Mutations in a nanobody designed against a putative cell division protein

The target was a putative cell division protein from Gammaproteobacteria, possibly a single domain of it. The site examined lay near its N-terminus, where loops, helices and a short strand present a mixture of hydrophobic and polar groups.

Target sequence: MNNQGQAFTPRELANYEHLPQLFGPQRAQQQVMQQYQALSQMLRPLGFSIARLELRERGSWFLTTGAGSSGPGIELLLGRDRLVEKMRRFIAIYDKTLKEQITNIASVDLRYANGLAVGWREPAAPTTAKPAVAKN

Starting nanobody sequence: QVKLEESGGGLVQAGRSLRLSCAASEHLDDFLFIGWFRQAPGKERESVAVILSFENSISYADSVKGRFTISRDNAKKTLYLQMNSLKPEDTAVYYCAAIGLTGRREFSWGQGTQVTVSS

Modelled complex:
């Protein structure tokens, strides 16, 4: 009676391979769905999709954007509350300063009252570029 | 693991109606995606009608639009497919399928129920 087959992706299901991954405690699953819808609407005009949205057991929200023309996905650490306000802050700073560097951004931590902190992807050498790097 | 069980299939004359049921082991609100697929003999499995909860939409295949209606009863954890104006080309095994909110994009499938539409 139950389906014992392995999870697999038949060919006709290719149209759904871009579904977001939504995680949360059982009692919060509708909350995760609602936050996804709200945050997705905010990010779509910038060309970002949401690949992953997670509410962890301790109440913190983590969001990963989808890979695309802006490069690999970026993780946003949204903390426990005020997600829409924090997302607006990200969008404002993205438009002003981060846009040109977006492919080098791995994460953005928005758990501050103001501002944000950027986690850069593995840099070859942070800020030093001189051949005289023979400092070794 | 999500368990899905279809029922309501059978032999029916063209032009008549049939309602399929899919009993789920979870509340339907807990699915990112739940819907009906079908596979006719010698053909690939295709989507028929799906509820995309993550974007608040319902999608129908063009071939069934206006004739089939997907619906759900959350209290009974049951998904329905009302199939009106059935045609012989609707003959297929019908499957219920879902993706939960566990983050994996893995379909859970039911066993399937046969629908045969005679002319």

All structures and binding outcomes described here came from computational prediction, not from experiment. Residues are numbered sequentially along each chain, not by an antibody scheme. Every mutation was in the nanobody, and each step was compared with the parent sequence, the best design up to that point. The starting design had no reliably predicted binding position.

In the first step, Thr102Asn and Arg105Asn in CDR3 ranked better and gave a new parent sequence. Asn102 formed a backbone-to-backbone hydrogen bond with target Leu22, and Asn105 hydrogen-bonded to the backbone of target Leu19 and Pro20. Short polar side chains may suit this exposed stretch of main chain, although the two contributions could not be separated.

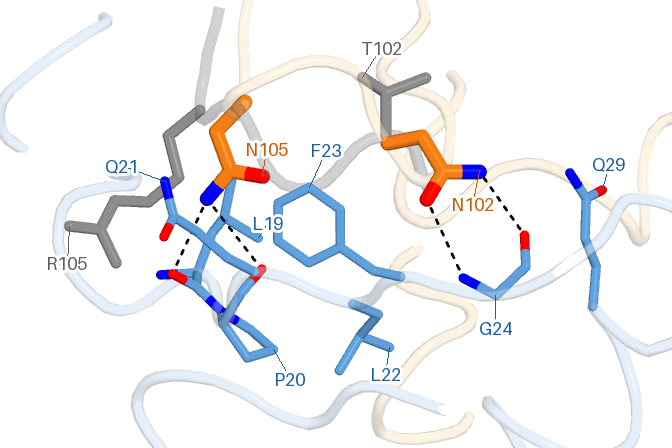
Thr102Asn and Arg105Asn beside target Leu19 to Gly24 and Gln29, with old side chains in gray, new ones in orange and target residues in blue. Here and below, any dashes link polar atoms that lie close in one sampled model; the text goes by what most predictions agree on, which may be fewer bonds.

Leu32Ile in CDR1 and Leu101Ile in CDR3 strengthened the modelled interaction, and both were kept. Position 32 retained target Leu22 and exchanged Leu19 and Pro20 for Met33. Position 101 added target Phe23 and Met33 to its contacts with Leu22 and Gln29. The branching of isoleucine appeared to fit this hydrophobic patch, enough to offset the loss of the Asn105 bond to target Pro20.

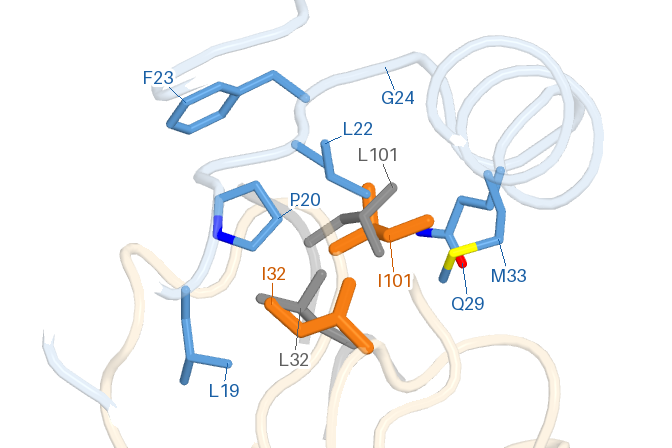
Leu32Ile and Leu101Ile near target Leu19, Pro20, Leu22, Phe23, Gln29 and Met33.

Ile99Leu and Phe107Tyr, both in CDR3, were predicted to be very harmful and were discarded. Position 99 only grazed target Leu19 with either side chain. Phe107 had rested against target Phe8 and Leu13, whereas tyrosine kept only Leu13, and Asn105 lost its bond to target Leu19. The added hydroxyl may have suited the nonpolar surroundings poorly, or leucine may have disturbed the loop.

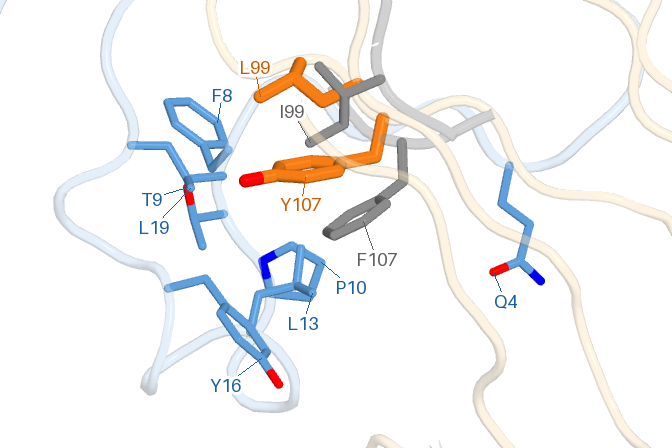
Ile99Leu and Phe107Tyr with target Phe8, Leu13, Tyr16 and Leu19.

With Phe31Leu in CDR1 and Asn56Tyr in CDR2, the ranking was about the same, so the parent sequence stayed. Position 31 remained marginally in contact with target Met33, while position 56 replaced a hydrogen bond to target Gln37 with packing against it. Nanobody Ile32 traded target Met33 for Leu19, and nanobody Arg45 reached target Phe8. These exchanges apparently balanced out.

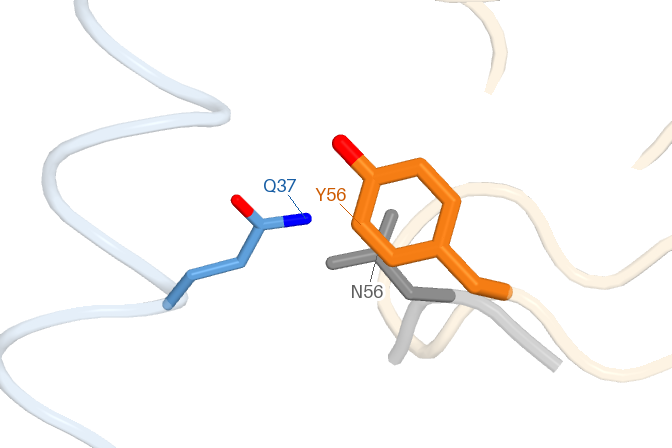
Asn56Tyr next to target Gln37.

Asp30Asn in CDR1 and Asn56Asp in CDR2 were predicted to be harmless but brought no gain, and were not adopted. Asn30 added a hydrogen bond to an existing contact with target Gln29, while Asp56 lost the bond to target Gln37. Together with the previous step, this suggested that the bond at position 56 was dispensable or readily compensated.

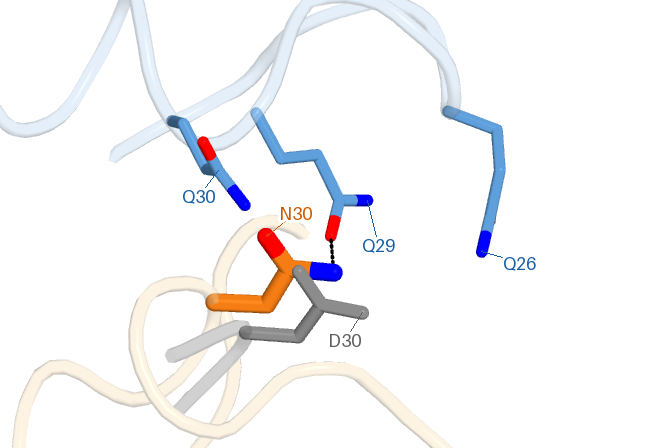
Asp30Asn near target Gln26, Gln29 and Gln30.

The pair Phe54Asn in CDR2 and Asn102Gln in CDR3 ranked far worse and was rejected. Phe54 had lain against target Leu19, Pro20 and Tyr36, and Asn102 had contacted target Phe23 and bonded to the backbone of Leu22 and Gly24. The mutant could no longer be placed reliably on the target. Removing the hydrophobic ring or lengthening the amide side chain could each have been responsible.

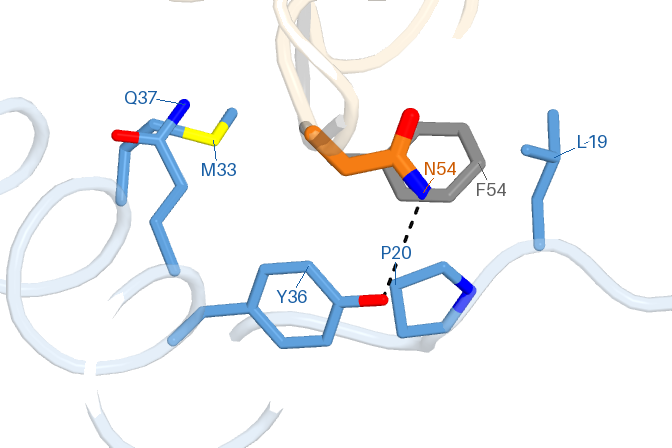
Phe54Asn with target Leu19, Pro20, Met33, Tyr36 and Gln37.

Combining Asp30Asn with Phe31Leu had a positive predicted effect, and this design became the parent sequence. Asn30 now lay against target Gln30 as well as Gln29, Leu31 stayed at the fringe of target Met33, and nanobody Ile32 lost that methionine. A neutral amide may suit the glutamines, but these small changes did not clearly explain the gain. Each mutation had earlier made no difference when paired with a change at position 56.

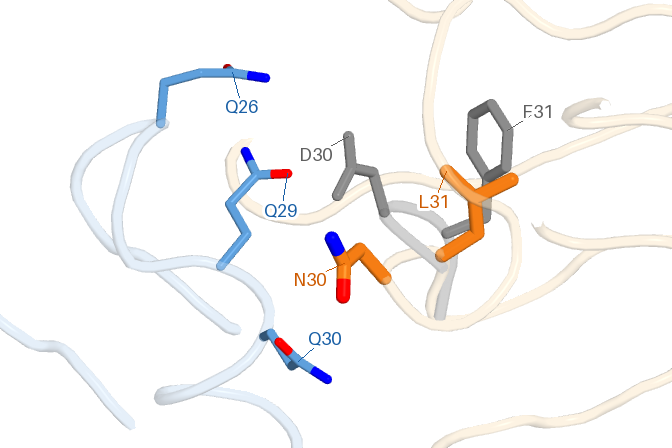
Asp30Asn and Phe31Leu, shown with target Gln26, Gln29 and Gln30.

Phe33Tyr in CDR1 with Ile101Val greatly underperformed in silico and was dropped. Position 33 moved from target Tyr16 to Leu13 and Leu19, and nanobody Val50 also lost Tyr16. Position 101 exchanged target Val32 for Met33. Weaker packing around Tyr16 or a smaller side chain in the hydrophobic patch may have outweighed the contacts gained in CDR1, including a hydrogen bond from Asn30 to target Gln29.

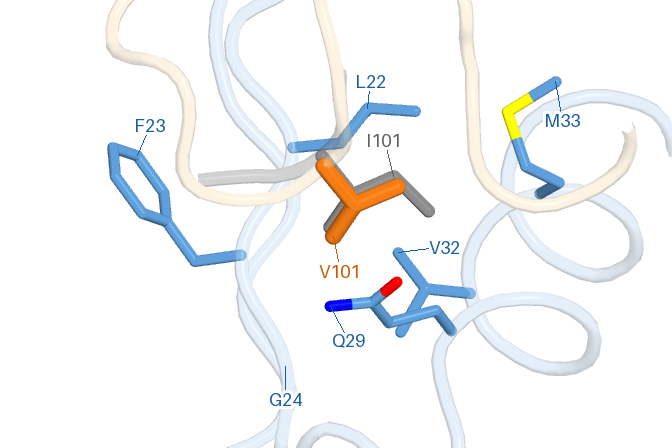
Ile101Val among target Leu22, Phe23, Gln29, Val32 and Met33.

The modelled interaction became weaker with Glu26Gln in CDR1 and Phe54Gln, and neither was retained. Position 26 remained peripheral to target Gln29. Phe54 had been bedded against target His18, Leu19, Pro20 and Tyr36, whereas glutamine only brushed Tyr36, Ser40 and Arg44. New contacts, including a salt bridge from nanobody Glu55 to target Arg44, apparently did not make up for the ring.

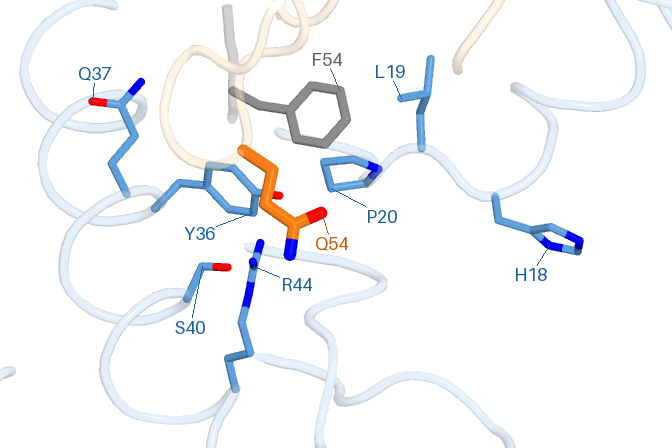
Phe54Gln with target His18, Leu19, Pro20, Tyr36, Ser40 and Arg44.

For Phe54Arg and Glu55Leu in CDR2, the predicted effect was strongly negative, leaving the parent sequence in place. Arg54 kept only target Tyr36 from the ring's former partners. Leu55 could not form the hydrogen bond that glutamate had made to target His18, and sat loosely near Arg44. The pair put a charge at a largely nonpolar spot and removed a polar contact beside it, and either may have been costly.

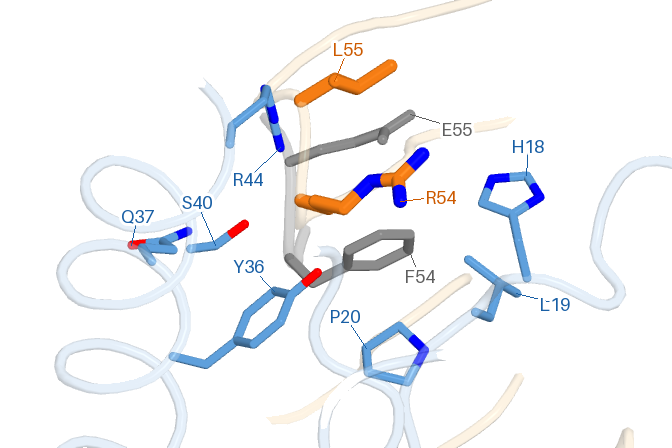
Phe54Arg and Glu55Leu near target His18, Leu19, Pro20, Tyr36 and Arg44.

Leu52Arg and Phe54Ile, also in CDR2, ranked worse and were set aside. Leu52 had packed against target Tyr16, but arginine made only glancing contact with Asn15 and Tyr16. Ile54 kept target Pro20 and Tyr36 and gained Met33, while losing His18 and Leu19. Hydrophobic character alone may not have sufficed at position 54, though the arginine could also explain the result.

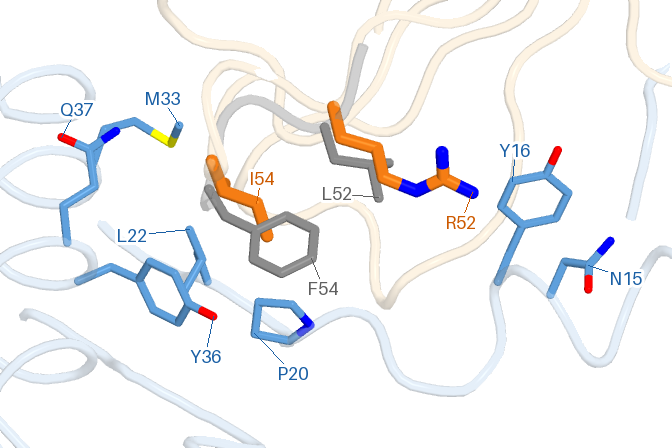
Leu52Arg and Phe54Ile with target Asn15, Tyr16, Pro20, Met33 and Tyr36.

Ile99Leu with Ile101Thr made the modelled interaction much weaker and was not carried forward. Thr101 kept target Leu22 and hydrogen-bonded to Gln29, but lost Phe23 and Val32. The nanobody shifted on the target, and the bonds from Asn102 to target Leu22 and from Asn105 to target Leu19 disappeared. A small polar residue probably anchored the loop poorly. However, Leu99, still hardly in contact with the target, had now appeared in two sharply poorer designs and may have contributed.

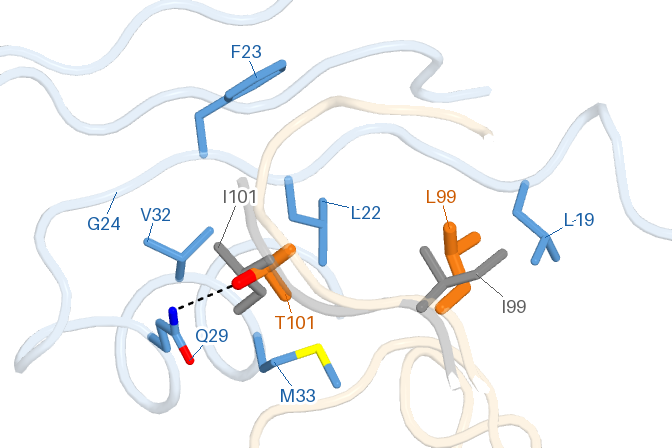
Ile99Leu and Ile101Thr beside target Leu19, Leu22, Phe23, Gln29 and Val32.

Asn102Ser and Arg104His in CDR3 performed about as well in silico as the parent sequence, which was kept. Ser102 preserved the contact with target Phe23 and the bonds to the backbone of Leu22 and Gly24, suggesting that another small polar residue could serve here. His104 lay more closely against target Phe23 than arginine had, without an evident benefit.

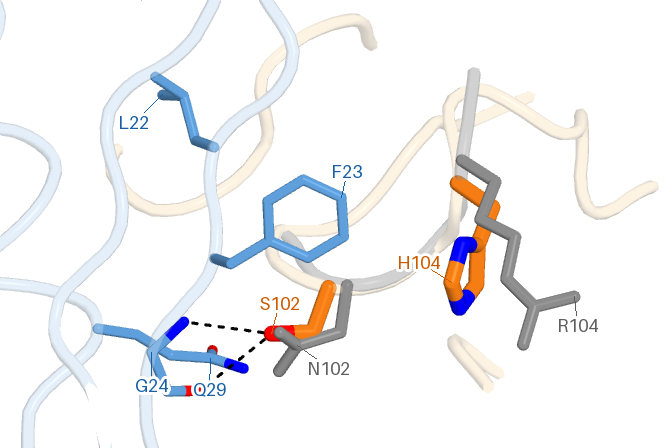
Asn102Ser and Arg104His near target Leu22, Phe23, Gly24 and Gln29.

Phe54Tyr and the reversion Ile101Leu were predicted to be harmful and were discarded. Tyr54 retained target Leu19, Pro20 and Tyr36 but lost His18, while Leu101 gave up target Phe23 and gained Met33. Both were conservative mutations, which suggested that exact shape mattered at one or both positions.

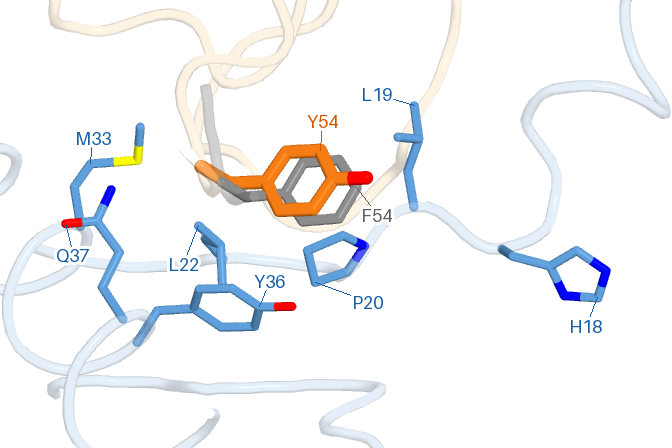
Phe54Tyr with target His18, Leu19, Pro20 and Tyr36.

Phe33Leu in CDR1 and Glu106Lys in CDR3 outperformed the parent sequence in silico, and both were adopted. Leu33 kept the contact with target Tyr16, and position 106 had no persistent target contact before or after. Nanobody Glu44 reached target Thr9, Phe107 moved from target Leu13 to Phe8, and Val50 lost target Tyr16. The smaller leucine may have let the surfaces settle differently, or the charge reversal may have acted indirectly, but the contacts did not distinguish these explanations.

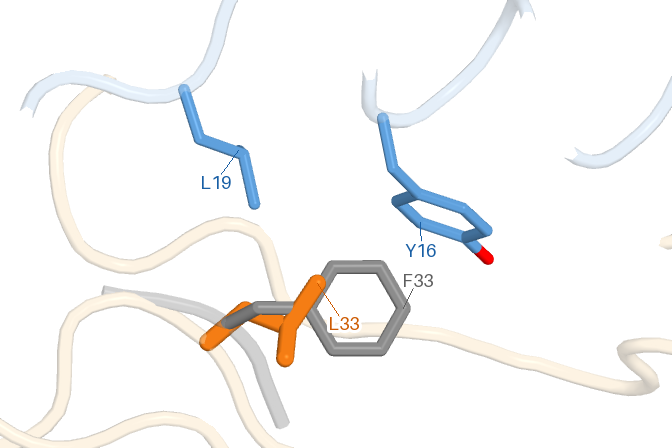
Phe33Leu next to target Tyr16 and Leu19.

This last design was the best overall. It ranked far better than the start and had a confidently predicted interface, carrying Asp30Asn, Phe31Leu, Leu32Ile, Phe33Leu, Leu101Ile, Thr102Asn, Arg105Asn and Glu106Lys.

Final nanobody sequence: QVKLEESGGGLVQAGRSLRLSCAASEHLDNLILIGWFRQAPGKERESVAVILSFENSISYADSVKGRFTISRDNAKKTLYLQMNSLKPEDTAVYYCAAIGINGRNKFSWGQGTQVTVSS

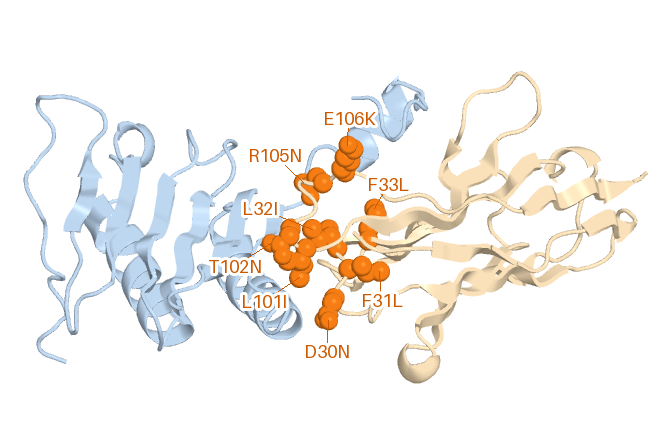
The final complex, with the target in pale blue, the nanobody in pale orange and the side chains that differ from the start as orange spheres.

The predictions favored a binder that combined closely fitting hydrophobic side chains with hydrogen bonds to the target's backbone. Nanobody Ile101 covered target Leu22, Phe23, Gln29, Val32 and Met33, supported by Ile32 against Leu22, while nanobody Phe54 covered target Leu19, Pro20 and Tyr36. Small polar residues suited the main chain from target Leu19 to Gly24, with asparagine or serine at binder position 102 and asparagine at 105. Nanobody Leu33, Phe37, Phe107 and Trp109 formed a further nonpolar surface over target Phe8 and Tyr16. At the edges, nanobody Asn30 met target Gln29 and Gln30, and Ser47 and the Ser53 backbone bonded to target Glu12 and Gln37, respectively. Nanobody Glu46 remained near the like-charged target Glu12, a possible repulsion that was not tested.

The predictions disfavored replacing binder Phe54 or Ile101, even with close relatives, and new polar contacts did not rescue such designs. Tyrosine at binder positions 33 and 107, arginine at 52, leucine at 55 or 99 and glutamine at 102 also appeared only in poorer designs. Because every step changed two residues, these preferences remain inferences from pairs.